Mutations in a minibinder designed against the flavoprotein NrdI

Target, the class Ib ribonucleoside-diphosphate reductase assembly flavoprotein NrdI of Shouchella clausii: MWKDWREFSILIYYYSKTGNVKSFVGKLSGSHEIYSIQDDPPPISPFVLITHTTGIGAVPGAVQKFLAKYGHLLKAVAVSGNRIWGRNYGKAGDIISEQFSVPLIHKFELRGMPSDVKKFESEVSKFE

Starting binder, 94 residues: SERERRYRKLIRELKRLFRIIQNSDDDSPEYDRALDELSDVFEEFIDFIGSSHPRLRSRSDEIIEMADAINFSDGDTDEAFEEIIELLEEILDD

The two are predicted to dock like this:
């Protein structure tokens, strides 16, 4: 049975350590399939990653392990961080973007604001 | 000791930067520079604590988690900054 490749939609995978990213994805429209990198089955089709960032910009270990296996399906990354880190704010997103040659489509603080949701959804629509 | 003097100097720098952040507009160049300097000071604390004793790694993680949790929109930054200072002073006494 043949399946039209145009029927595949972009998936959203997230990593949330403190609940901020989980809160953010809960604000997204119900049109996206949203999965946790820790709790749900791994991706079998292209996806966008939303990740918590930590401290001075290290990529979280759980995210490193996930992308080592599935990064070939990664299409974009967005990050949650905190401006207290200055130039290191959300730097893990820049690291992922460079490593996998994908756009860093949005940085937001903590659980994000309505404008962050709007911006993220606008950017993700470009991959559908 | 020289290490203790350097650590105390970093605490004074941290307090100075927190005051600038508390008293500057969040769209000002002074605020942005203070955040960049603050990031450098935190990095130096993390390196200092990590080089002192391996079991102190959890204390540096605690500092990072406290800083990550600061919500500048809530106006409670004074208390959060004080808690970070208290933790750093506790580590000095360890």

The site centers on the target's helical R83, I84 and W85, flanked by loop residues N82, R87 and N88, with I56 and L110 at its edges. The binder meets it with its second and third helices and nearby loops. All structures and outcomes here are computed, not measured in an assay. Mutations are always in the binder, and each variant is built on and compared with the running best, initially the starting design.

S39R/D68M replaces two residues that pack against and hydrogen-bond to target W85; S39 also bonds to target N88, and D68 to target N82. The pair is predicted to be severely damaging and is dropped. No reliable pose emerges, possibly because the longer side chains crowd the tryptophan and disrupt its polar contacts.

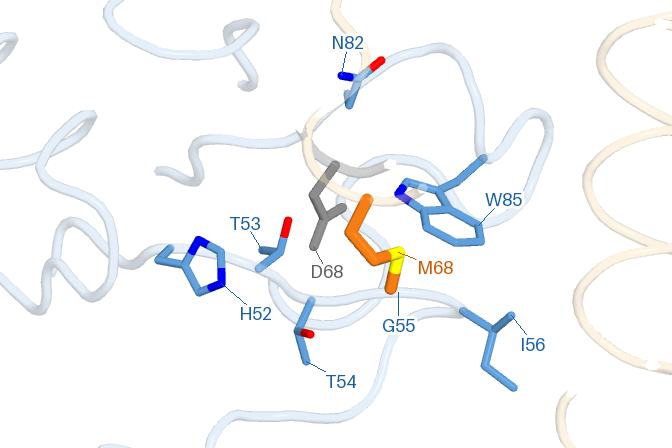
D68M overlaid near target G55, N82 and W85, with the old side chain gray, the new one orange and target residues blue. These views use one predicted model apiece and draw its polar contacts as dashes; the description keeps to bonds found in a majority of the models.

A67V/F72L alters a third-helix alanine touching target N82, I84 and W85, and a loop phenylalanine lying on target R83 and I84. This variant is expected to be a much weaker binder. V67 now meets target G55, I56 and W85, while L72 moves to target T18 and N20. Both leave I84, suggesting that the binder no longer sits in the same way.

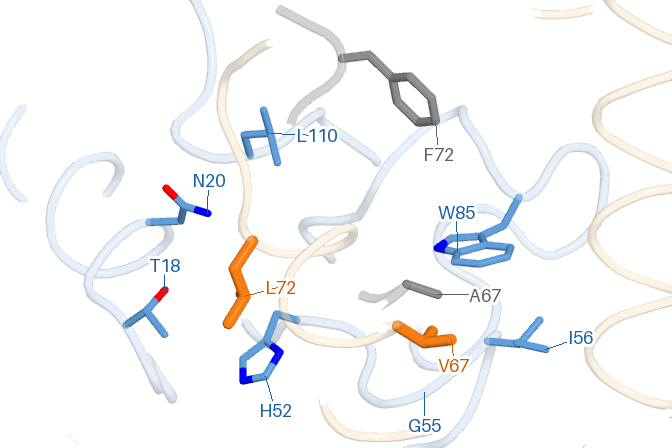
A67V and F72L overlaid near target T18, N20, G55, I56 and W85.

D26W/D36Y exchanges the aspartates that form salt bridges with target R83 and R87, respectively. The change is predicted to be highly damaging, and the binder has no dependable placement. Losing both charge pairs while adding two large rings may be too much for this side of the interface.

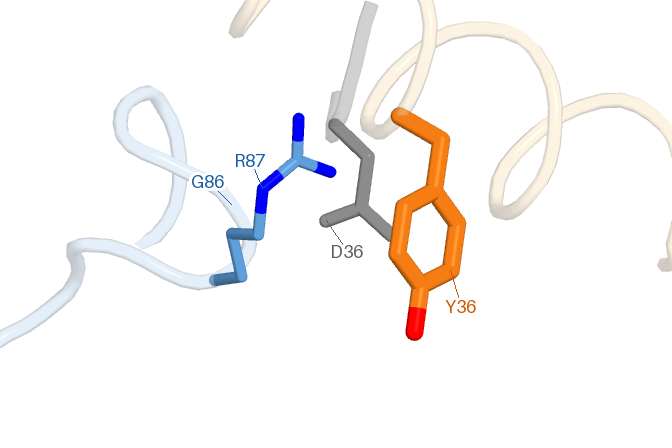
D36Y overlaid beside target G86 and R87.

L35Y/L38P changes two second-helix leucines that rest on target I84, with L35 also reaching target R83. A far weaker binder is expected. The pose becomes uncertain; proline, which lacks a backbone NH, plausibly disturbs the helix, though the tyrosine may contribute too.

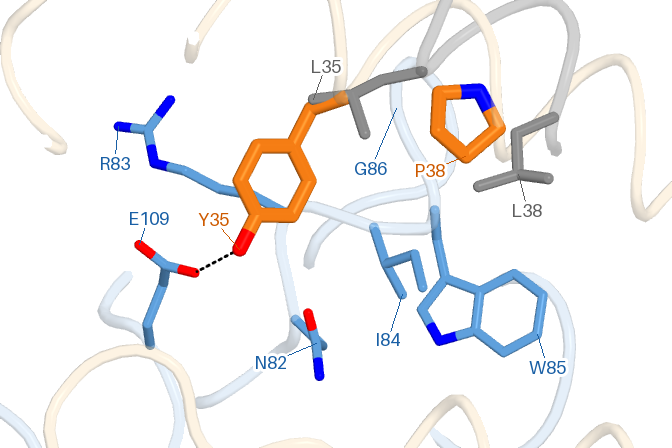
L35Y and L38P near target R83, I84 and W85.

In D36N/A67L, the aspartate paired with target R87 changes along with the alanine against target I84 and W85. The combination is predicted to be damaging. N36 keeps the hydrogen bond to the R87 backbone but not the salt bridge, and L67 trades I84 for target G55 and loses its bond to target N82. Position 67 may have little room beyond a methyl group.

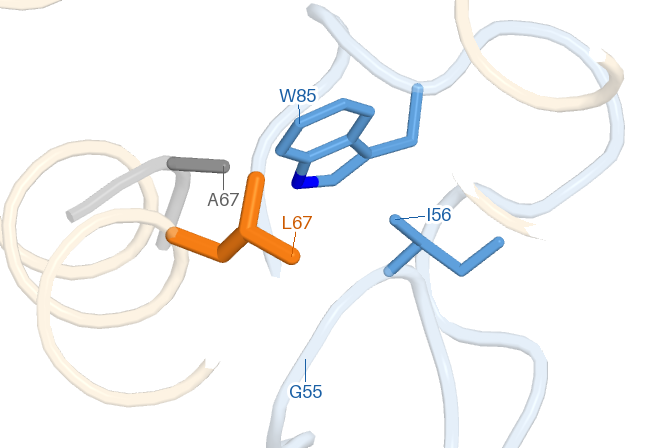
A67L overlaid near target G55, I56 and W85.

L35F/F81H replaces the leucine on target R83 and I84 and a fourth-helix phenylalanine that only grazes I84. The result is expected to be a much weaker binder, with no trustworthy pose. A ring may be too bulky at 35, or histidine may unsettle the binder's own packing.

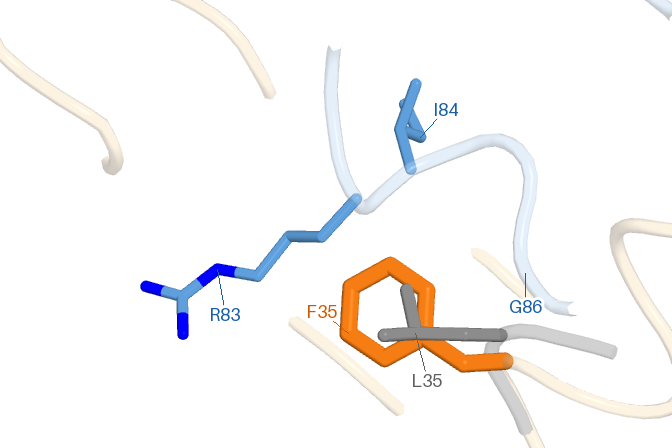
L35F overlaid near target R83, I84 and G86.

D36E/D68T changes the aspartates contacting target R87 and W85, respectively. It is predicted to be damaging. E36 holds no lasting contact, while T68 retains its hydrogen bonds but stops packing on W85. Binder S39 also loses its bonds to target W85 and N88. Retaining charge or polarity is apparently insufficient when side-chain shape changes.

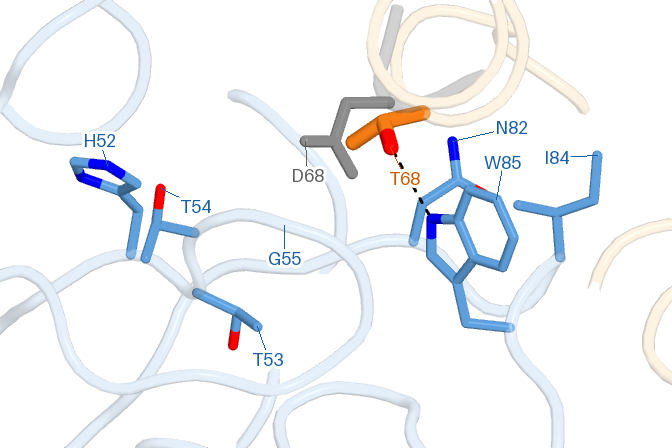
D68T near target G55, N82 and W85.

D40N/N71L alters a second acidic partner of target R87 and the loop asparagine resting on target L110. The variant is expected to be a far weaker binder, so the starting design remains the running best. With no credible pose, the lost charge cannot be separated from the altered loop as a cause.

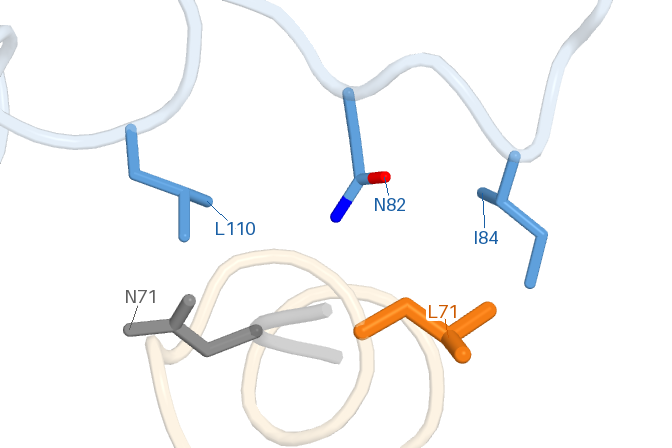
N71L overlaid near target N82, I84 and L110.

D26Y/Y31F changes the loop aspartate paired with target R83 and a second-helix tyrosine that brushes the same arginine. This is predicted to be advantageous and becomes the running best. Y26 hydrogen-bonds to R83, F31 remains marginal, and binder D27 and D32 form salt bridges with R83. These substitute acids probably make the charge at 26 dispensable.

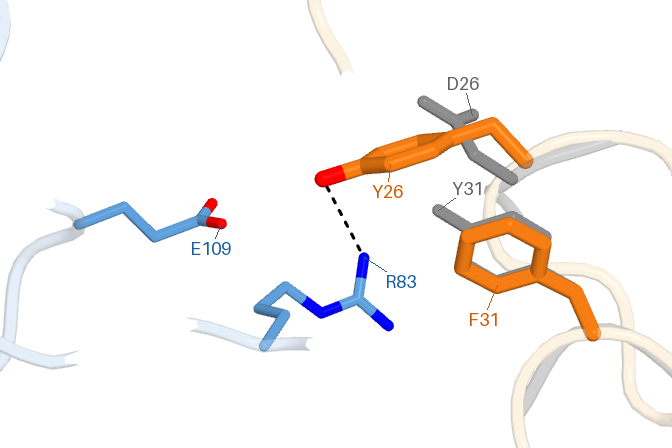
D26Y and Y31F near target R83 and E109.

L35A/A69M replaces the leucine on target R83 and I84 and an alanine at the fringe of target N82 and L110. The pair is predicted to be tolerated, with essentially no change, and is not retained. A35 still touches I84, M69 reaches target T18, and binder F31 settles on R83, perhaps making up for the smaller side chain.

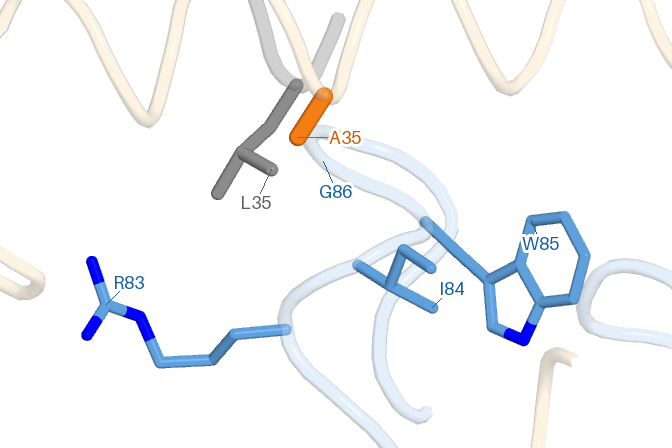
L35A near target R83, I84 and W85.

L35S/F72L shrinks two residues that each contact target R83 and I84. The variant is expected to be a stronger binder and is carried forward. S35 and L72 both keep I84, and binder F31 packs on R83, although binder D32 and D36 lose their salt bridges. Reduced crowding around R83 may help, but neither mutation is isolated. F72L also appeared with A67V, so its effect may depend on context, or the valine caused that loss.

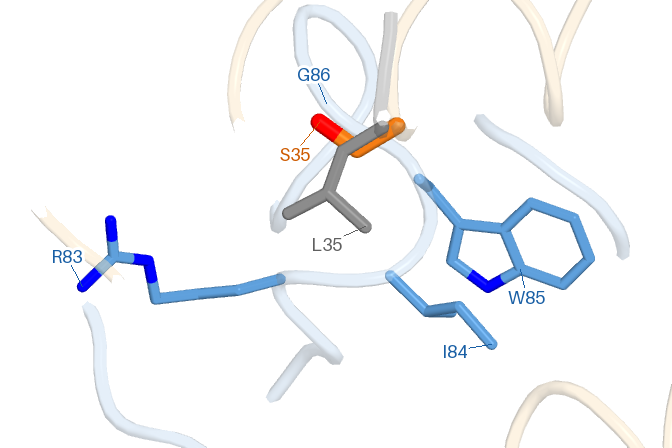
L35S near target R83, I84 and W85.

I70Q/N71L changes adjacent loop residues, one bonded through its backbone to target N82 and the other lying on target L110. It is predicted to be strongly damaging. The binder shifts, Q70 disengages, and L71 moves onto target I84 and W85, while binder I64 leaves W85. The leucine may be drawn to this hydrophobic patch at the expense of the original fit.

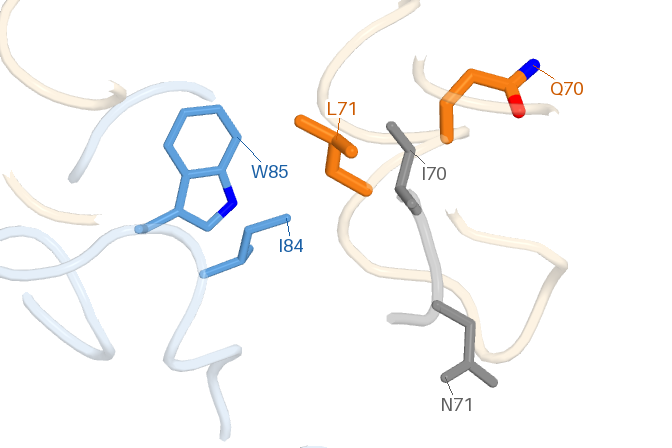
I70Q and N71L overlaid near target I84 and W85.

E65H/L72H removes a glutamate paired with target K17 and the leucine on target I84. A much weaker binder is expected. In a displaced pose, H65 has no stable partner and H72 turns to target T18 and H52. Histidine is probably too polar to replace leucine against I84, and the lost salt bridge may add to the cost.

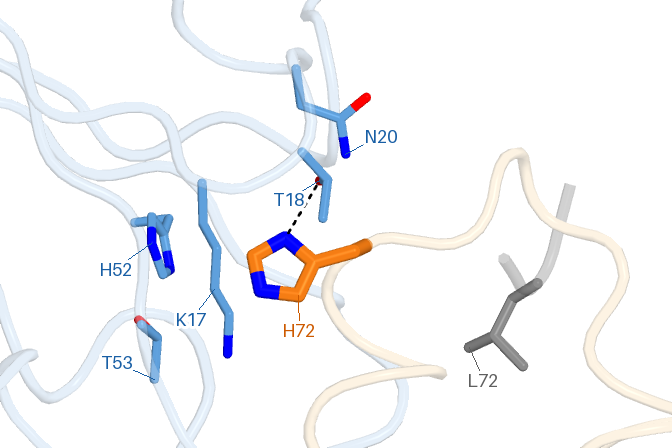
L72H overlaid near target T18, N20 and H52.

F42Y/D68E enlarges two residues that pack on target W85, the aspartate also accepting its hydrogen bond. The mutations are predicted to be severely damaging. The binder moves: Y42 touches target I56 and W85, but E68 abandons W85 for target T54 and G55. The extra methylene may carry the carboxylate past the indole NH.

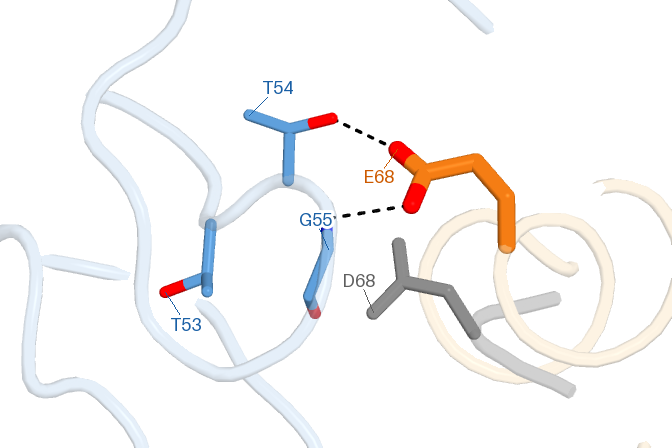
D68E overlaid near target T53, T54 and G55.

F42W/L72F puts larger side chains at positions contacting target W85 and I84, respectively. It is predicted to be tolerated, leaving the running best in place. Both contacts persist and W42 adds target I56, but binder D68 no longer packs on W85 and binder E65 loses target K17. Gains and losses may roughly cancel.

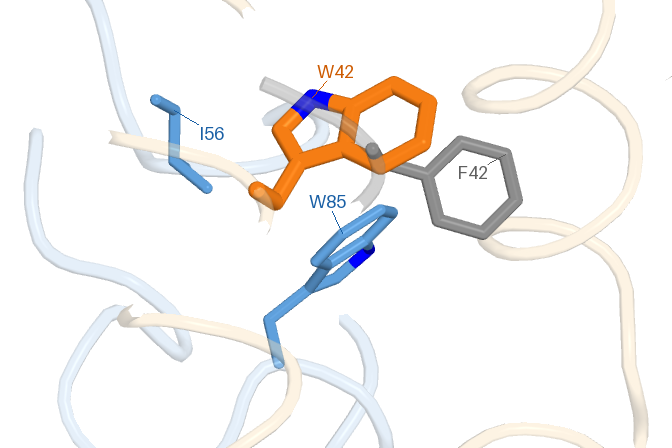
F42W beside target I56 and W85.

D68N/S73R changes the aspartate bonded to target N82 and W85 and a loop serine with no consistent target contact. Expected to be a stronger binder, it becomes the running best. N68 preserves the aspartate's contacts and adds a hydrogen bond to the backbone of target G55, plausibly because an amide of the same length can donate as well as accept. R73 forms a salt bridge with target E109 despite lying near the positive target R83. Either mutation could account for the gain.

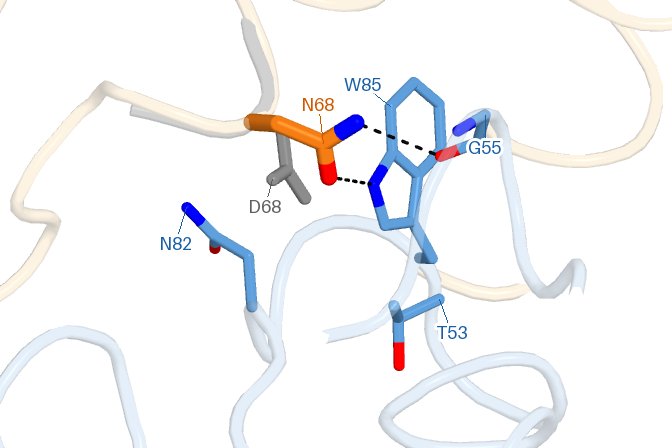
D68N near target G55, N82 and W85.

L38E/A69E introduces acids in place of the leucine on target I84 and W85 and the alanine skirting target N82 and L110. This is predicted to be damaging. E69 gains hydrogen bonds to target T18 and N20, but E38 stays against I84 and W85, where burying a charge is probably costly.

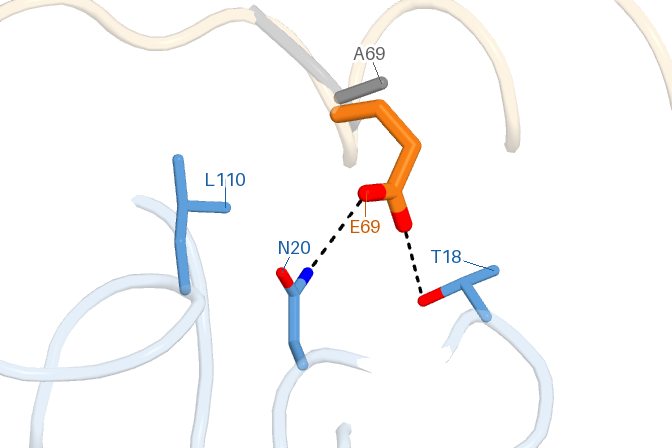
A69E near target T18, N20 and L110.

I64M/L72F replaces the isoleucine on target G55 and W85 and the leucine on target I84. The variant is expected to be a weaker binder and is set aside. M64 adds target I56 and F72 keeps I84, but binder S39, E65 and A67 lose hydrogen bonds to target W85, G55 and N82, respectively. The added packing may come at the price of polar fit.

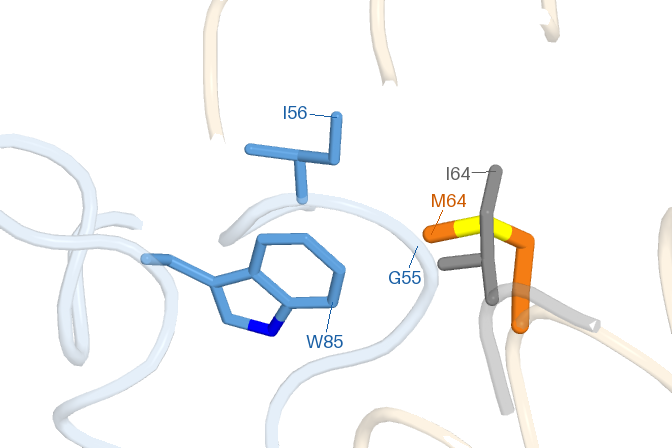
I64M near target G55, I56 and W85.

The best design overall carries D26Y/Y31F/L35S/D68N/F72L/S73R and is expected to be a much stronger binder than the start, with a confidently modelled interface.

Final binder: SERERRYRKLIRELKRLFRIIQNSDYDSPEFDRASDELSDVFEEFIDFIGSSHPRLRSRSDEIIEMANAINLRDGDTDEAFEEIIELLEEILDD

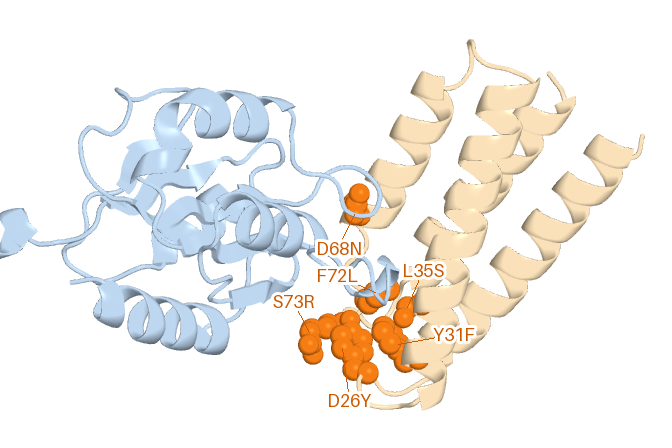
The final complex, with the target pale blue, the binder pale orange and side chains that differ from the start as orange spheres.

The predictions favor a close hydrophobic fit around target I84 and W85, supplied by binder L38, F42, I64, A67 and L72, with a small residue at 35. Short polar side chains complete it: S39 bonds to target W85 and N88, and N68 to target G55 and W85. Target R83 is best served by aromatics at 26 and 31 with an acid such as D32 nearby, target R87 by D36 and D40, and target E109 by R73. Binder I70 and N71 hold the loop against target N82 and L110.

Because mutations came in pairs, these preferences are inferences. The predictions disfavor rings at 35, larger residues at 67, proline or charge at 38, replacing D36, longer or branched side chains at 68, leucine at 71 and histidine at 72. New peripheral contacts appear to offer little when they disturb the fit around target I84 and W85.